# Antibody variants against cytochrome C biogenesis protein

Target, cytochrome C biogenesis protein from Bacillaceae (possibly one domain): MEFEFVKVEVLLPEEYIVELRNQLNDIGVLTVGDYDNVVSYSVVKGYWRPLEEANPFNGSKGEISFGTECKMEFKCLMSNIAEVKGLIKRVHPYEEPVINVLPMLS

Starting Fv (chains numbered sequentially, H: heavy, L: light, target unprefixed): VH: QVQLVQSGAEVKKPGSSVKVSCKASGYKARLKWIHWVRQAPGQGLEWIGVINPIIDKAAYNQKFKGRATITADKSTSTAYMELSSLRSEDTAVYYCARYFQPGSPFGGLVDVWGQGTLVTVSS VL: QIQLTQSPSSLSASVGDRVTITCSASSSVSSIYWYQQKPGKAPKAWIYKTSNLASGVPSRFSGSGSGTDYTLTISSLQPEDFATYYCQQRGFYSVTFGGGTKVEIK

Co-folded model of the target and the binder:
Amino acid sequence: MEFEFVKVEVLLPEEYIVELRNQLNDIGVLTVGDYDNVVSYSVVKGYWRPLEEANPFNGSKGEISFGTECKMEFKCLMSNIAEVKGLIKRVHPYEEPVINVLPMLS
Amino acid sequence: QVQLVQSGAEVKKPGSSVKVSCKASGYKARLKWIHWVRQAPGQGLEWIGVINPIIDKAAYNQKFKGRATITADKSTSTAYMELSSLRSEDTAVYYCARYFQPGSPFGGLVDVWGQGTLVTVSS
Amino acid sequence: QIQLTQSPSSLSASVGDRVTITCSASSSVSSIYWYQQKPGKAPKAWIYKTSNLASGVPSRFSGSGSGTDYTLTISSLQPEDFATYYCQQRGFYSVTFGGGTKVEIK
């Protein structure tokens, strides 16, 4: 099954959402019908545990950590995925940001 | 580990300019989102501005707009902060800092600060 | 631009005391960050996103708050907690620090 659209989910600090939206909109990927700049976001809670081989700047190896982050979501064409991921990585404050790309049936 | 190493202390006259450097080094470090903060003697912390040279973006505290210029050289992984028209109240320790380096999948706070650069403006 | 007012500007307390530091914003913010600074040293990240302890921060520290009013609490003050604590807010390309609270041990 081939998909025309994907949902992109990215975890990032709230203060970066508007800049990422602006950058994505500037390359034309946030247009839905007669509207542009179309994104949504939510606050999510999560757990993680740094393993012994981790090089953490924060968090404690071997201990479960807890934190919060914003999850920014938007729809774009599947053909835009590579460009969108590259742009997210350039804007994002983290070196290895969490970016999930999900195919859409609609 | 990412490290930020700053240039040495400077003594300047009023009306002149100072340019402080901040070199990023370490495994997988990138020069992005470098903040500049100062602290006058006995005073609190004051944000000057930020640069991300990967996307050619810089932003400034409005108090310093017109006097502060933040630049970067990607080839040397070095950010610069230049402050012009110096006054005695610009005497401070100037820090560069990078926030939000990944320490977790959920963006745990990671702070890296340079060692600070004392700039003394003597009248 | 958002102003942050810390209270008190300084305090003196005994080992074992409960210490509370407040940070009030001039308008609503989504979260507050806290830094610890010892004389002659750069500030250290201490609490991020209001309530999450940075790596290595003892569990006697906690943060709370919402809207305009935020607190940092030390449940049982220790000698190594002598420092100045700063609150910080992060907006879109804008960062503001509070004036600081100096904690001294009697």

All structures and binding effects here are computed predictions, not experimental measurements.

## Trial 1: L:F92L

What does swapping a CDR-L3 ring for leucine do?

Prediction: Affinity is higher, and the replacement is kept. Phenylalanine lies against V18 and E19, whereas leucine meets Y16 and E19. The smaller, branched side chain may fit better beside Y16.

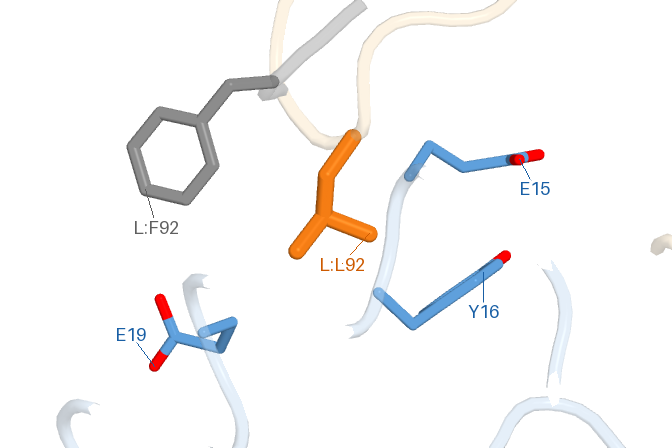
L:F92L near E15, Y16 and E19, with the old side chain gray, the new orange and target residues blue. In every panel, a dashed line is a polar contact in that particular model; the text counts only contacts that most of the models share.

## Trial 2: H:W33F

How does phenylalanine compare with tryptophan in CDR-H1?

Prediction: It is inferior by the score, so tryptophan stays. Tryptophan touches Y16 and P93 and hydrogen-bonds to the V91 backbone. Phenylalanine, smaller and lacking the ring NH, retains only P93, which probably explains the loss.

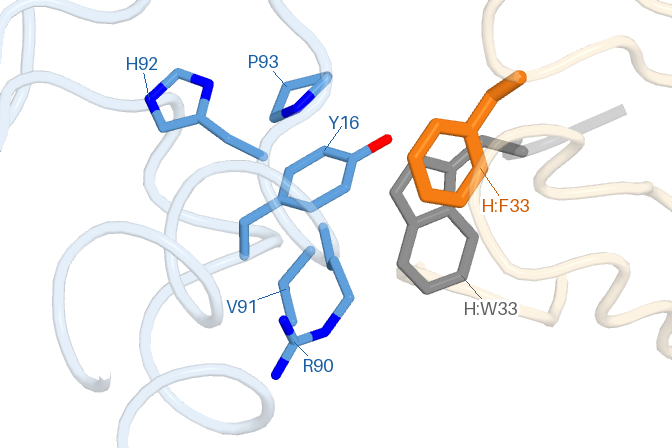
H:W33F beside Y16, V91 and P93.

## Trial 3: H:K32G and H:P105F

What happens with glycine in CDR-H1 and phenylalanine in CDR-H3?

Prediction: The pair is very damaging and is dropped. The model cannot place this variant reliably. Glycine cannot make lysine's hydrogen bonds to the K89, H92 and Y94 backbone, and the proline resting on W48 is also gone. Either replacement could be responsible.

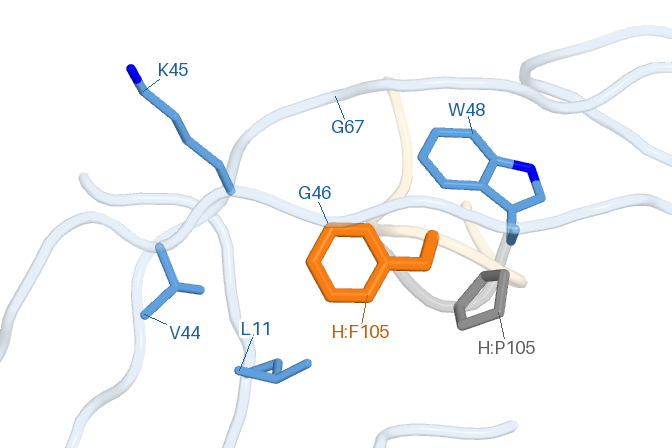
H:P105F near L11, V44 and W48.

## Trial 4: H:R30K and H:G108T

Do lysine in CDR-H1 and threonine in CDR-H3 matter?

Prediction: Both together are tolerated, without gain, and neither is kept. H:K30 loses arginine's packing against E95 but preserves the backbone hydrogen bond. Threonine, like glycine, only grazes N58 and Y94.

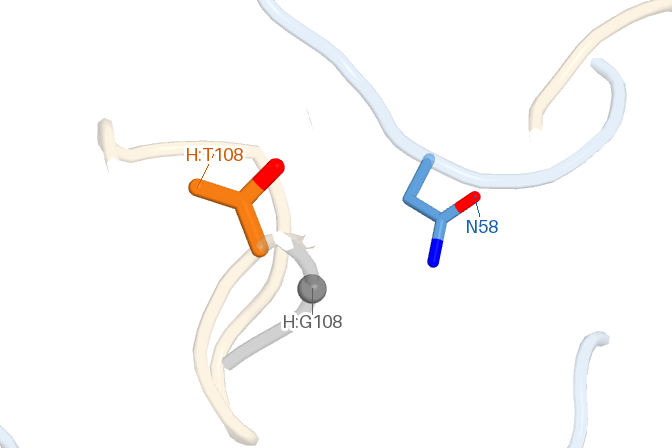
H:G108T beside N58.

## Trial 5: L:L53F

What does an aromatic ring in CDR-L2 change?

Prediction: It strengthens binding in the model and joins the best design so far. Leucine brushes N58, and phenylalanine brushes N58 and G59. Such faint contacts do not explain the gain.

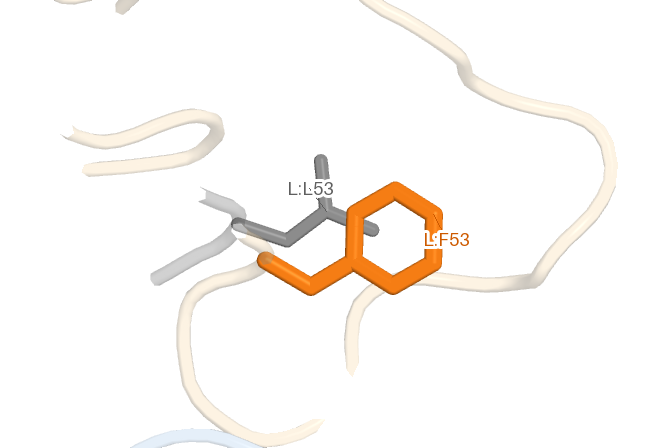
L:L53F, with no target residue close enough to draw.

## Trial 6: H:K32W

How does tryptophan fare in place of this CDR-H1 lysine?

Prediction: Affinity is far lower, so lysine stays. Tryptophan contacts Y94 and E95 and bonds to the P93 backbone, but lysine's bonds to K89, H92 and Y94 disappear. Neighboring H:W33 also loses Y16, V91 and P93, suggesting that the bulk disrupts the whole patch.

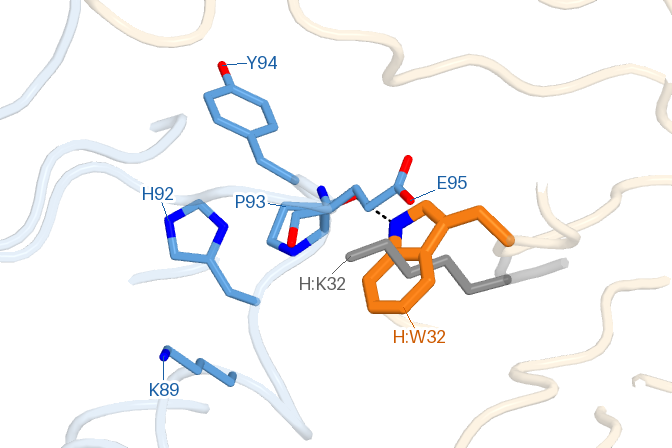
H:K32W among K89, H92, P93, Y94 and E95.

## Trial 7: L:L92Y

What about tyrosine for the CDR-L3 leucine?

Prediction: The variant is less likely to bind, and leucine remains. Tyrosine trades Y16 and E19 for V18. Both rings tried here touch V18 and trail leucine, so reaching Y16 may be what counts.

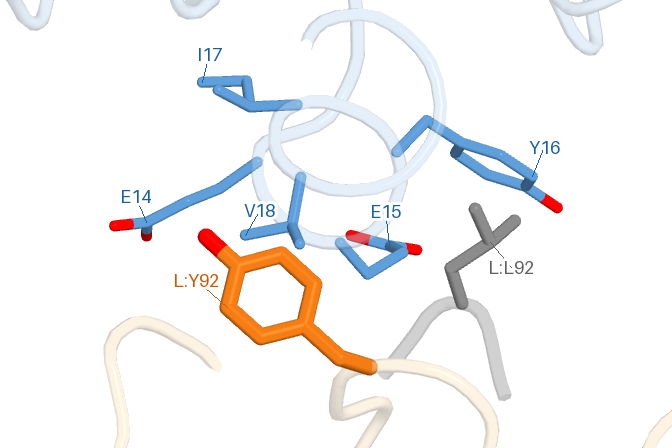
L:L92Y near Y16 and V18.

## Trial 8: H:K32E and L:R90K

What follows from reversing a CDR-H1 charge while conserving one in CDR-L3?

Prediction: Modelled binding weakens sharply, and both replacements are discarded. No dependable complex emerges. Glutamate cannot donate lysine's hydrogen bonds to backbone carbonyls, while L:R90 only skims E15 beforehand. That makes H:K32E the likelier cause, though it is not tested alone.

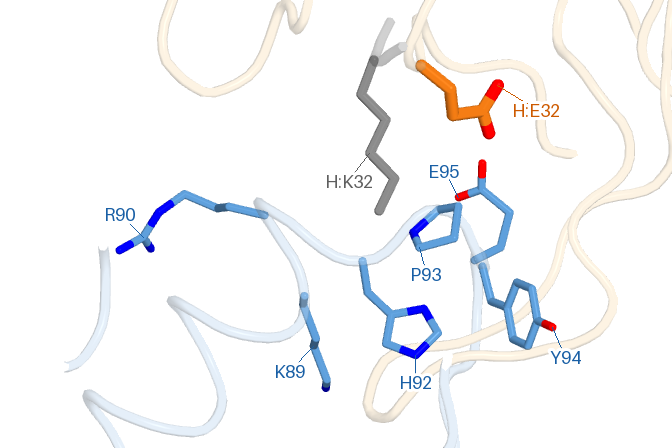
H:K32E overlaid on the earlier pose, near K89, H92 and Y94.

## Trial 9: H:V110Y and L:F53L

What if CDR-H3 takes a tyrosine and CDR-L2 returns to leucine?

Prediction: Affinity is about unchanged, and the pair is not adopted. Tyrosine meets F57 instead of valine's partner P56, and L:L53 makes no lasting contact. Tyrosine might offset the reversal of trial 5, but the effects are not separated.

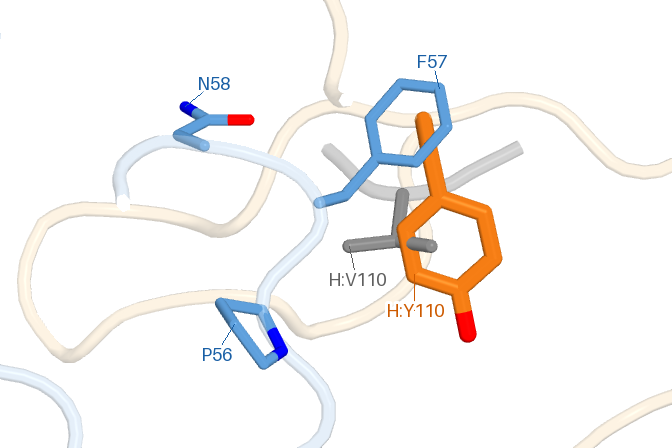
H:V110Y beside P56, F57 and N58.

## Trial 10: H:I54E and H:F100Y

How do an acid in CDR-H2 and a hydroxyl in CDR-H3 perform?

Prediction: The pair is advantageous and carries forward. Glutamate lies against R90 as isoleucine does, adding a complementary charge. Where phenylalanine touches E95, tyrosine contacts P13, E15, Y16 and P93 and hydrogen-bonds to E15. Either could supply the gain.

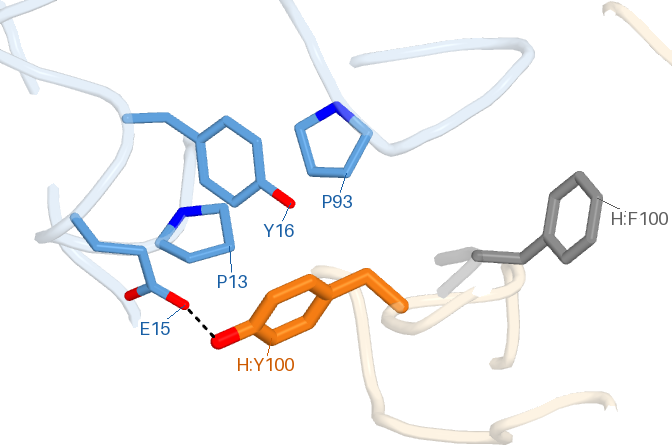
H:F100Y among P13, E15, Y16 and P93.

## Trial 11: H:R30N and H:A58T

What do small polar residues in CDR-H1 and CDR-H2 do?

Prediction: The variant is superior by the score and becomes the best design so far. Asparagine hydrogen-bonds to E95, which arginine only leans on, while neither H:A58 nor H:T58 holds a target contact. CDR-H3 contacts also shift, with H:Q101 gaining a backbone bond to P93. Credit cannot be assigned to one replacement.

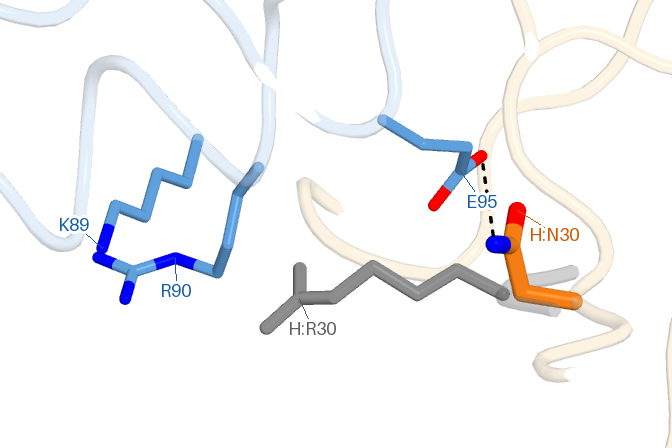
H:R30N near K89, R90 and E95.

## Trial 12: H:W33F

How does this CDR-H1 phenylalanine behave in the updated design?

Prediction: Affinity is much lower, and tryptophan stays again. Phenylalanine keeps Y16 but gives up P93 and the V91 bond. Backbone bonds from H:Q101 and H:G108 vanish too, so tryptophan may help seat CDR-H3.

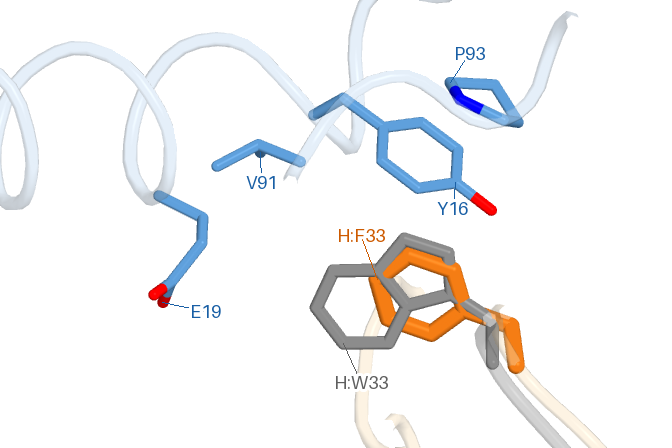
H:W33F beside Y16, E19, V91 and P93.

## Trial 13: L:Y93F

Does removing a CDR-L3 hydroxyl make a difference?

Prediction: The replacement is tolerated, level with the best design so far, and is not kept. The ring still rests on E19 without its hydrogen bond. A new salt bridge from H:K57 to E19 may compensate.

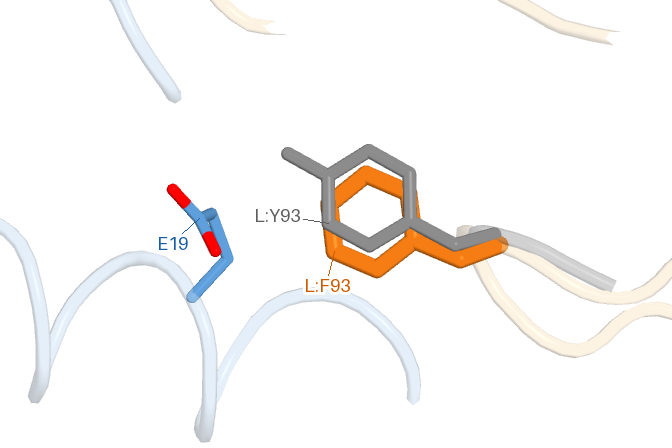
L:Y93F beside E19.

## Trial 14: H:I55K and H:S104V

What comes of lysine in CDR-H2 and valine in CDR-H3?

Prediction: Binding is far less likely, by the model, and the pair is dropped. The variant's placement is uncertain. Isoleucine nestles among E19, Q23, R90 and V91, where a charge may fit poorly, and valine lacks serine's hydroxyl for bonding to W48. Either could hurt.

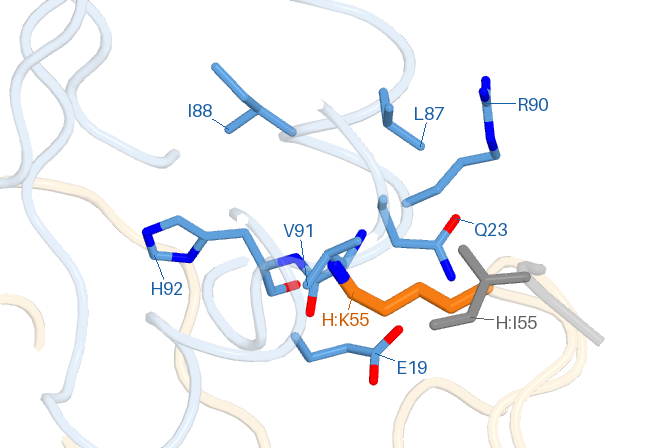
H:I55K overlaid on the earlier pose, near E19, Q23, R90 and V91.

## Trial 15: H:W33R and L:L92K

How do positive charges in CDR-H1 and CDR-L3 fare?

Prediction: They are severely damaging and are not kept. The model finds no convincing arrangement. Both original side chains touch Y16, so losing nonpolar packing there is a plausible cause, despite the nearby acidic E19.

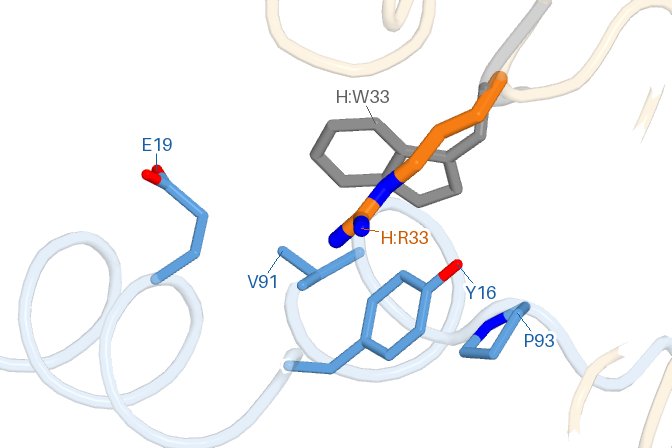
H:W33R overlaid on the earlier pose, near Y16, V91 and P93.

## The final design and what the target wants

The best design comes from trial 11 and has far higher predicted affinity than the start. It carries H:R30N, H:I54E, H:A58T, H:F100Y, L:L53F and L:F92L.

Final sequence: VH: QVQLVQSGAEVKKPGSSVKVSCKASGYKANLKWIHWVRQAPGQGLEWIGVINPEIDKTAYNQKFKGRATITADKSTSTAYMELSSLRSEDTAVYYCARYYQPGSPFGGLVDVWGQGTLVTVSS VL: QIQLTQSPSSLSASVGDRVTITCSASSSVSSIYWYQQKPGKAPKAWIYKTSNFASGVPSRFSGSGSGTDYTLTISSLQPEDFATYYCQQRGLYSVTFGGGTKVEIK

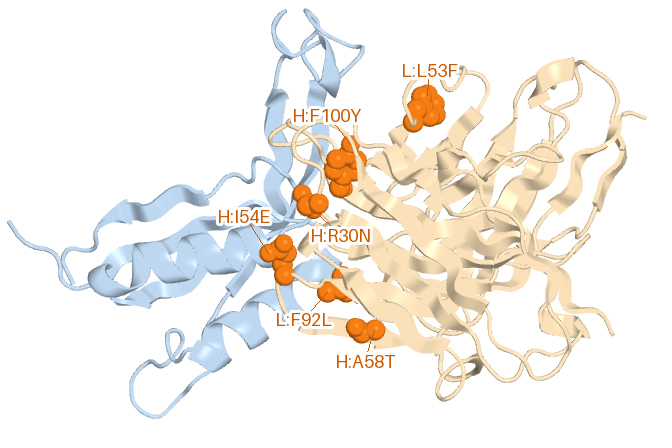
The final complex, with the target pale blue, the binder pale orange and changed side chains as orange spheres.

The predictions favor hydrogen-bond donors facing the target backbone around K89 to H92, especially H:K32 and H:W33. Around Y16 and E19, they favor nonpolar packing from that tryptophan and from leucine, rather than a ring, at L:92. The L:Y93 hydroxyl appears dispensable.

H:I55 against V91, H:F106 against L11 and W48, and H:L109 against Y16 and P93 add hydrophobic contact, though none is tested alone. H:E54 with H:Y100, and H:N30 with H:T58, are supported as pairs, placing an acid by R90 and a donor by E95. H:Y100 ends up against E95, so its E15 bond may be inessential. L:F53 is favored for no evident reason.

The predictions argue against replacing H:K32 or H:W33 and, less certainly because those trials are paired, against positive charges at H:55 or L:92.